Biochemist: What are the two sequences?

Structural biologist: The target is the bacterial RNA-binding protein Hfq: MAVQHRGALQNSFLNRLRKSRTQTTVHLMNGVRLRGTVAAFDEFCIWLSTSGNQQLVFKHAISTIVPSKPISLGEPGEPEPREPKPESPNA

The starting design is an 86-residue minibinder: SAEELAREVVAIRVEAELRGYLPIPVVTLSGGRVSYKVSNRNPRYVRRLNRVIDELKRRLSVEEFIRAMMDIARMRDEALEALANQ

Predicted starting complex, target first:
Amino acid sequence: MAVQHRGALQNSFLNRLRKSRTQTTVHLMNGVRLRGTVAAFDEFCIWLSTSGNQQLVFKHAISTIVPSKPISLGEPGEPEPREPKPESPNA
Amino acid sequence: SAEELAREVVAIRVEAELRGYLPIPVVTLSGGRVSYKVSNRNPRYVRRLNRVIDELKRRLSVEEFIRAMMDIARMRDEALEALANQ
């Protein structure tokens, strides 16, 4: 019955990055940095969407995940994010 | 078989990690084509991994290859948990 949810905060964090499309820097254990938005994830992997590419990144190879701006975690009664409707400036 | 090749990738990865050489693969999808790169300070592990992963890529469709690489991540975690419990 009892399930260990060691990744419950991690899942909430990743899901918010995915929903908000927050630009995120993923630091790999060898010092490589990958930048993009979280498109999807599961228990073992993160799918990053980058400029023109998608990259599959293995969680065990990640040192840290740094969002470009702060996000809030797991608040009760979490409001649904409003979809921003940016104007399309043609310049 | 693809399952045997995936197990071989896991075995090479586990060996490398236990010796302090964490291999770091990144799989990239661009325009419906898949590629990968493995980084490691020990070039023998890069060569061994590339040999097996290249064969997986040859045998599998793009979607199947991506699934195999995700399965390898799970299988690697399970193998390391099993060793930690010995």

Biochemist: Where do they meet?

Structural biologist: The binder's first strand pairs with the Hfq strand carrying Gln54 and Leu56. Its third helix lies across Hfq's Phe44, Cys45, Trp47 and Phe58, and its first helix reaches Hfq's His60. All structures and binding outcomes here are computed rather than measured. Each variant is compared with the template, meaning the best design so far.

Biochemist: What does Val27→Trp do in the binder's first strand?

Structural biologist: Val27 packs against Hfq's Leu56 and shares a backbone hydrogen bond with it. Predicted affinity falls sharply. No reliable pose emerges, perhaps because the bulky indole cannot fit where the strands pair.

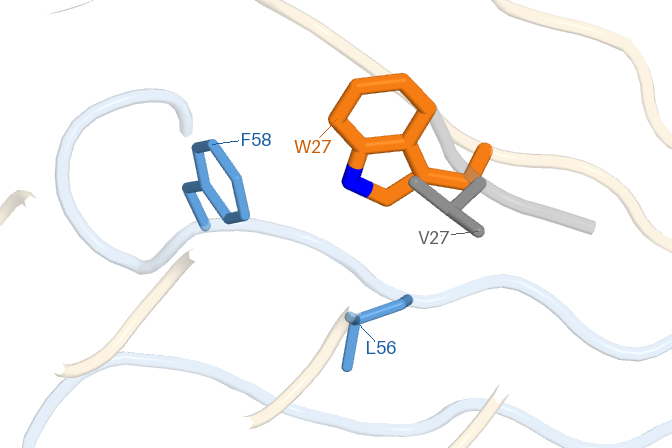
Val27→Trp beside Hfq's Leu56 and Phe58, with the old side chain gray, the new one orange and target residues blue. Here and below, any dashes link polar atoms that lie close in one sampled model; some don't hold up in repeat predictions, and the text doesn't count them.

Biochemist: And Leu29→Met, along the same strand?

Structural biologist: Leu29 makes a backbone hydrogen bond to Hfq's Gln54. Predicted binding is reduced, and the pose becomes uncertain. Methionine offers the same backbone, so its flexible side chain may support the strand less well.

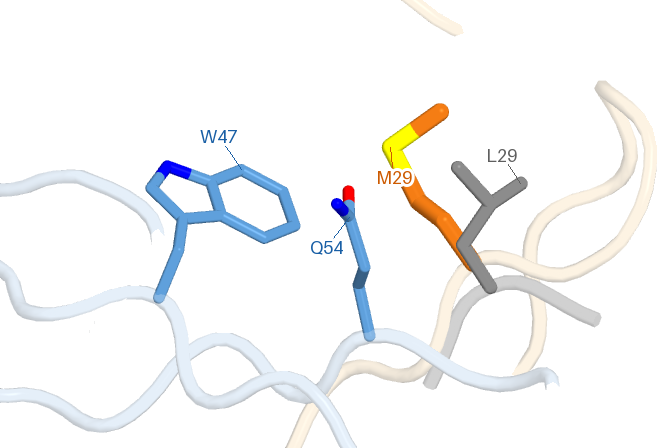
Leu29→Met with Hfq's Trp47 and Gln54.

Biochemist: What about an aromatic there, Leu29→Phe?

Structural biologist: This replaces the same leucine opposite Hfq's Gln54, and predicted binding is much weaker. Again the binder has no dependable placement. Together, these variants suggest that leucine's shape matters beyond its hydrophobicity.

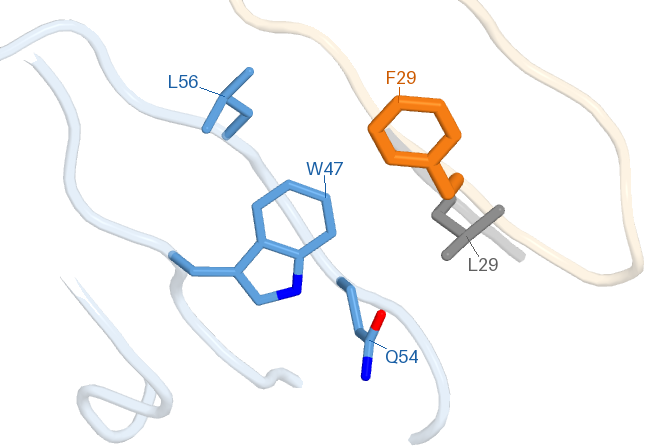
Leu29→Phe with Hfq's Trp47, Gln54 and Leu56.

Biochemist: How does Ile24→Leu fare?

Structural biologist: Ile24, early in that strand, rests against Hfq's Met29, Asn30 and Ala61. The substitution is computed to be highly unfavorable, leaving no trustworthy pose. Leucine is the same size but lacks the beta branch, which probably suits both the strand and this patch.

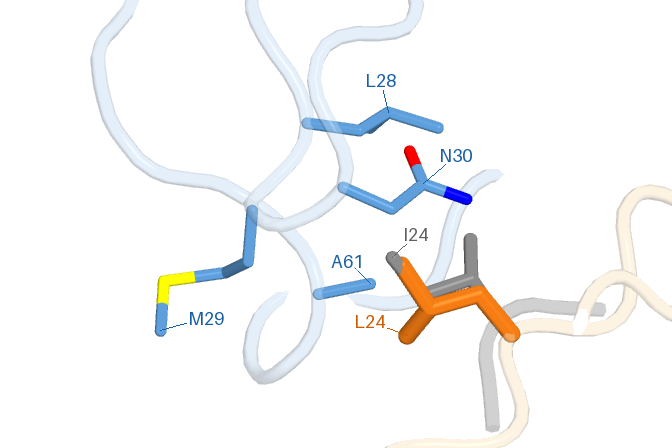
Ile24→Leu among Hfq's Leu28, Met29, Asn30 and Ala61.

Biochemist: What happens with Asp77→Ser in the third helix?

Structural biologist: Asp77 lies against Hfq's Phe44. Predicted affinity rises substantially, and this variant becomes the template. Serine touches the same ring, so the gain plausibly comes from removing a charge that is costly to shield from water beside a hydrophobic residue.

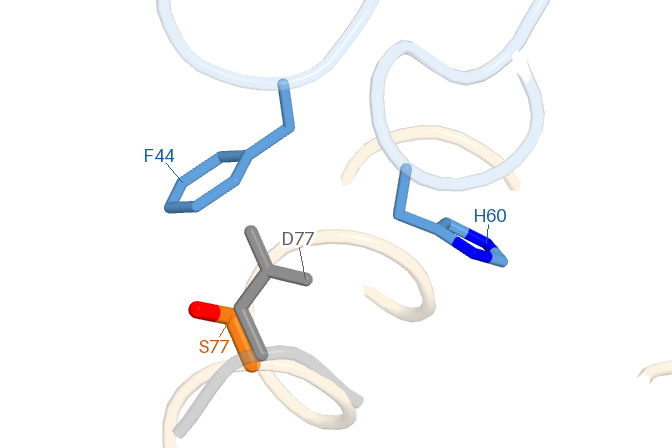
Asp77→Ser with Hfq's Phe44 and His60.

Biochemist: And Glu17→Ala in the first helix?

Structural biologist: Glu17 only grazes Hfq's His60. Predicted binding is greatly reduced. Alanine makes no consistent target contact, and the binder's Val26 loses its packing on Hfq's Leu34. The effect may be indirect, since the original contact is so slight.

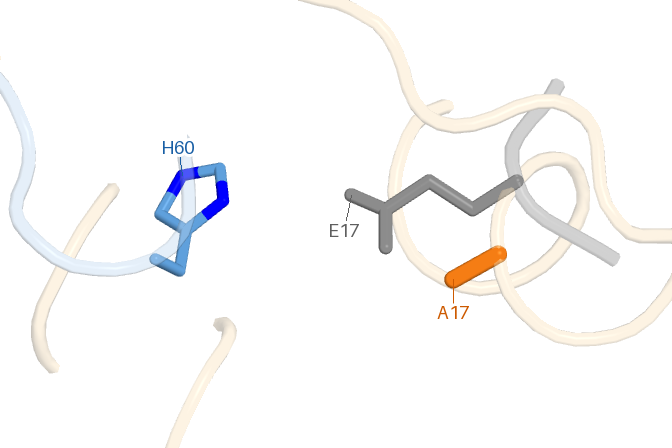
Glu17→Ala near Hfq's His60.

Biochemist: Back in the strand, what does Ile24→Tyr do?

Structural biologist: In this template, Ile24 touches Hfq's Leu28 as well as Met29, Asn30 and Ala61. Predicted affinity falls steeply. The complex cannot be placed with confidence, and the ring is probably too large for a space shaped around isoleucine.

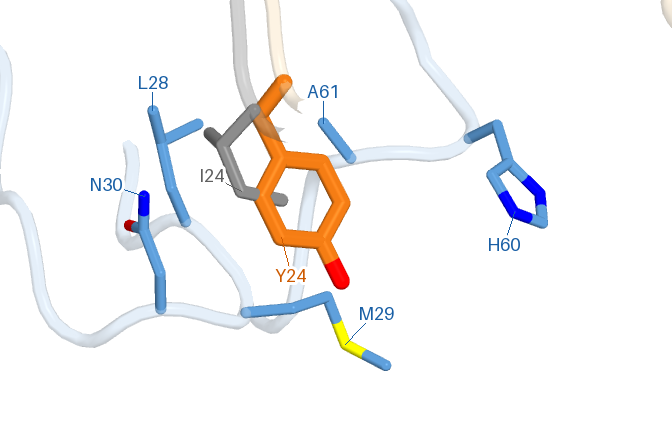
Ile24→Tyr with Hfq's Leu28, Met29, Asn30, His60 and Ala61.

Biochemist: What about Ser39→Tyr in the binder's second strand?

Structural biologist: Ser39 hydrogen-bonds to Hfq's Asn30. Predicted binding is far weaker. Tyrosine packs against Hfq's Val32 instead, so an added hydrophobic contact seems not to compensate for losing a small polar residue.

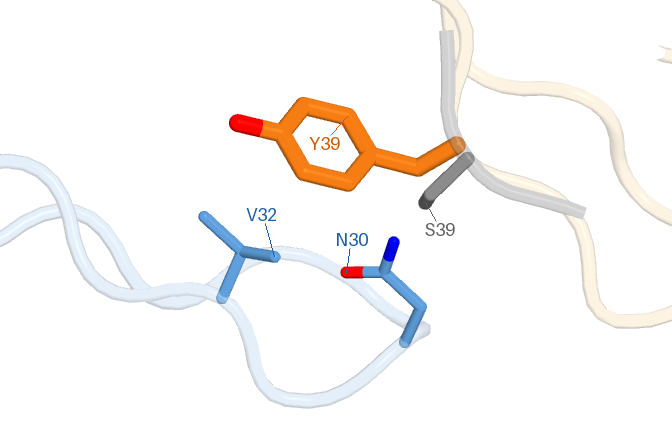
Ser39→Tyr with Hfq's Asn30 and Val32, the old binder superimposed on the new pose.

Biochemist: What if a charge is reversed, with Glu17→Lys?

Structural biologist: Glutamate has just that glancing contact with Hfq's His60. Predicted binding is essentially unchanged, so the template keeps Glu17. Lysine has no persistent target contact either. Given the alanine result, a long polar side chain may matter more than the sign of its charge.

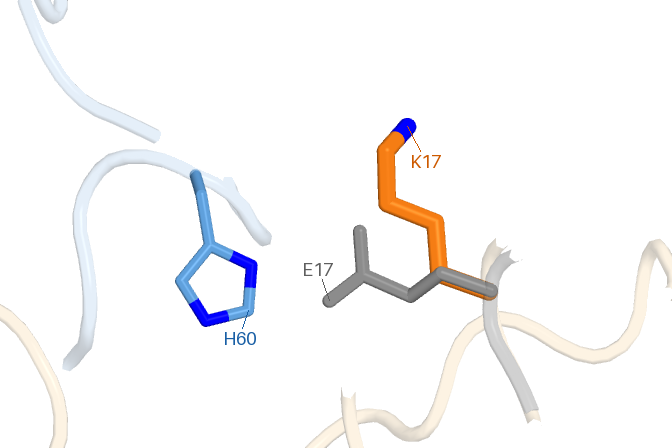
Glu17→Lys near Hfq's His60.

Biochemist: And Ile66→Leu in the third helix?

Structural biologist: Ile66 sits against Hfq's Trp47. The substitution is computed to be about neutral and is not carried forward. Leucine keeps that contact and adds Hfq's Pro89, in the tail. Either aliphatic shape apparently covers the indole adequately.

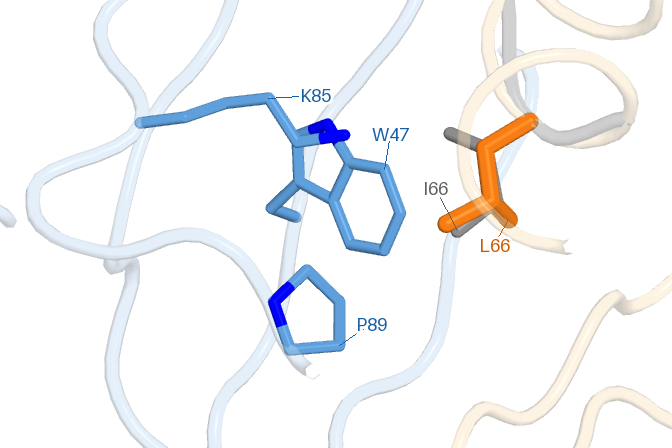
Ile66→Leu with Hfq's Trp47, Lys85 and Pro89, the old binder superimposed on the new pose.

Biochemist: How does Arg76→Lys compare, in the same helix?

Structural biologist: Arg76 packs against Hfq's His60. Predicted affinity falls markedly. Yet lysine retains the packing and adds a hydrogen bond to His60, while the binder's Leu29 gains packing on Hfq's Gln54. These contacts don't explain the loss, though arginine's flat guanidinium may suit the histidine ring better.

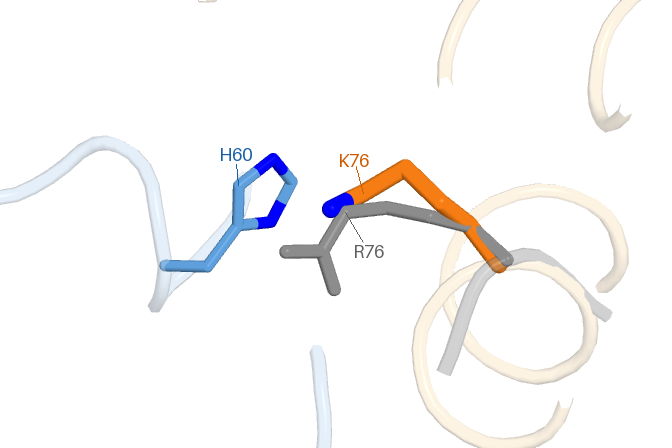
Arg76→Lys beside Hfq's His60.

Biochemist: What does Ser30→Thr do in the first strand?

Structural biologist: Ser30 hydrogen-bonds to Hfq's Asn53. Predicted binding stays about the same, and serine remains in the template. Threonine keeps the bond and also packs on Asn53, while the binder's Met70 loses contact with Hfq's Cys45. The shared hydroxyl may be what counts.

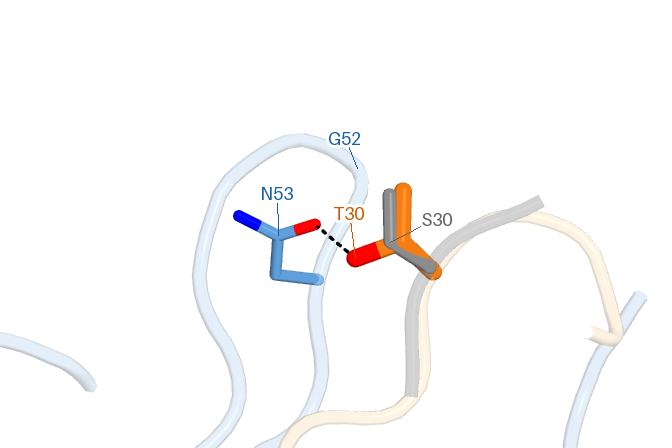
Ser30→Thr with Hfq's Gly52 and Asn53, the old binder superimposed on the new pose.

Biochemist: And Ile24→Asp?

Structural biologist: Isoleucine fills the patch formed by Hfq's Leu28, Met29, Asn30 and Ala61. This substitution is computed to be strongly unfavorable. Aspartate merely brushes Hfq's Phe58, His60 and Ala61, and a short, charged group is presumably a poor match for such nonpolar surroundings.

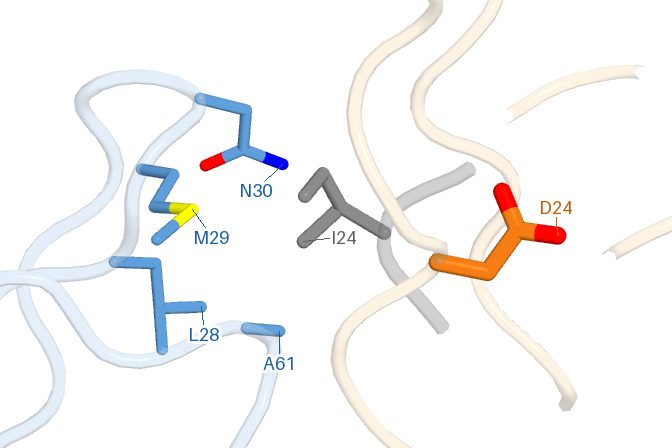
Ile24→Asp among Hfq's Leu28, Met29, Asn30 and Ala61.

Biochemist: What about Ile24→Val?

Structural biologist: This trims one carbon from the side chain touching those same Hfq residues. Predicted binding is weaker, though the loss is smaller than with leucine, tyrosine or aspartate. Valine keeps Leu28 and Asn30 but loses Met29 and Ala61, suggesting that both branching and reach matter.

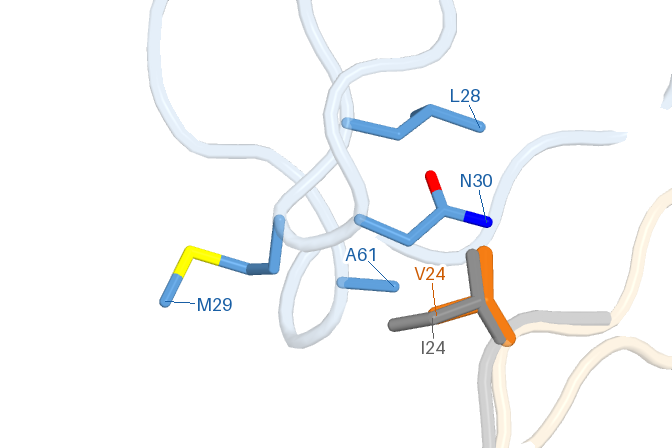
Ile24→Val among Hfq's Leu28, Met29, Asn30 and Ala61.

Biochemist: How does Ser39→Glu fare?

Structural biologist: It replaces the serine bonded to Hfq's Asn30, and predicted affinity falls a long way. No convincing pose results. Glutamate and tyrosine both exceed serine in size, so space here may be limited.

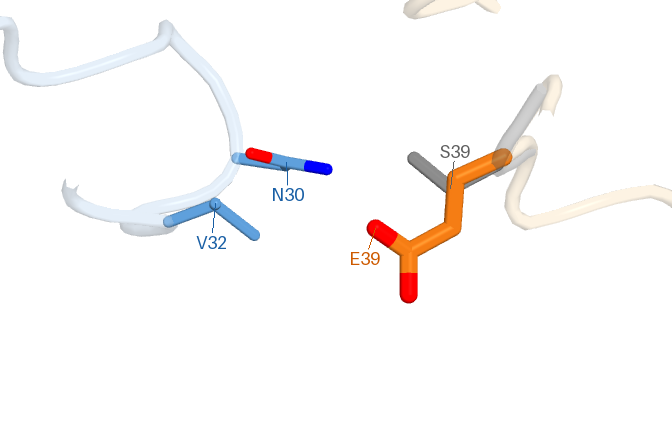
Ser39→Glu with Hfq's Asn30 and Val32, the variant superimposed on the earlier design's pose.

Biochemist: And Pro25→Ile in the first strand?

Structural biologist: Pro25 leans on Hfq's Phe58. Predicted binding is improved, and this becomes the template, with Ser77 retained. Isoleucine also packs on Phe58, and it probably suits a strand better than proline does. The binder's Ser39 loses its hydrogen bond to Hfq's Asn30, so that bond appears dispensable.

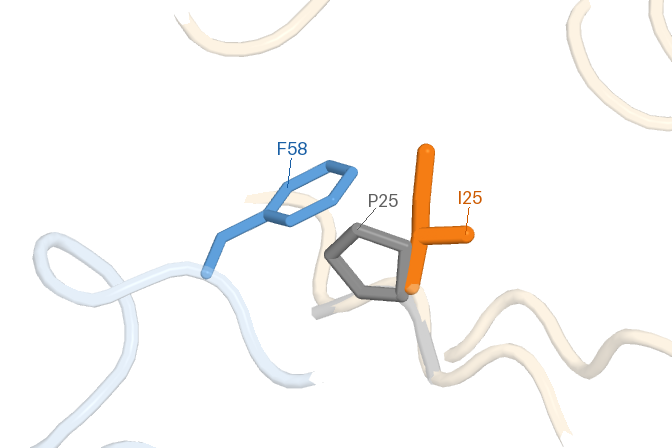
Pro25→Ile beside Hfq's Phe58.

Biochemist: What happens with Ser30→Ala?

Structural biologist: Serine supplies the hydrogen bond to Hfq's Asn53. Without it, predicted binding is sharply reduced. Alanine scarcely reaches Asn53, and the pose shifts. Since threonine is tolerated, the hydroxyl likely anchors this end of the strand.

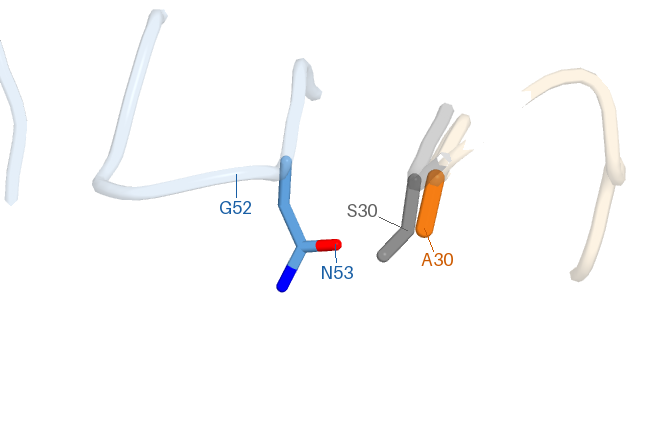
Ser30→Ala with Hfq's Gly52 and Asn53, the old binder superimposed on the new pose.

Biochemist: Which design comes out best overall?

Structural biologist: The one combining Asp77→Ser and Pro25→Ile. Its modelled interface is confident, and predicted binding is much stronger than at the start. Its sequence is: SAEELAREVVAIRVEAELRGYLPIIVVTLSGGRVSYKVSNRNPRYVRRLNRVIDELKRRLSVEEFIRAMMDIARMRSEALEALANQ

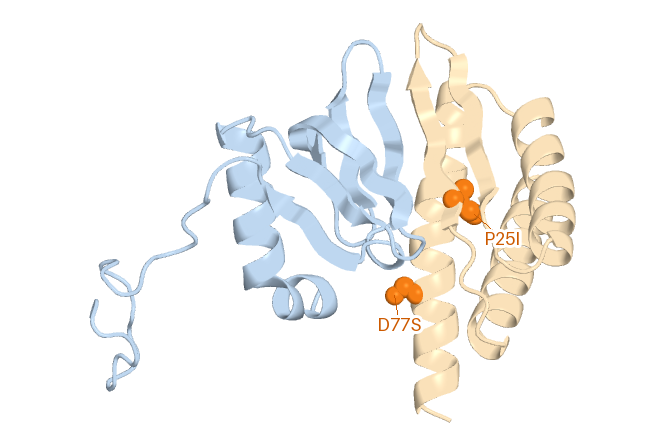
The final complex, with Hfq pale blue, the binder pale orange and the substituted side chains, Ile25 and Ser77, as orange spheres.

Biochemist: So what does Hfq want from a binder?

Structural biologist: The predictions favor a closely fitted strand, with the binder's Val27 and Leu29 pairing through their backbones with Hfq's Leu56 and Gln54. They favor isoleucine at binder position 24 against Hfq's Leu28, Met29, Asn30 and Ala61, isoleucine at 25 against Phe58, and serine or threonine at 30 for Asn53.

In the binder's helices, they favor isoleucine or leucine at 66 on Hfq's Trp47, arginine at 76 beside His60, small, uncharged serine at 77 beside Phe44, and a long polar residue at 17. The binder's Arg13, Val26, Thr28, Met70, Ala73 and Arg74 also form part of the interface, though no variant tests them.

They disfavor aromatics at binder positions 24, 27 and 29, aspartate at 24 or 77, larger residues at 39, and alanine at 17 or 30. Even conservative substitutions at 24, 29 and 76 weaken predicted binding, so fit appears to matter more than added contacts.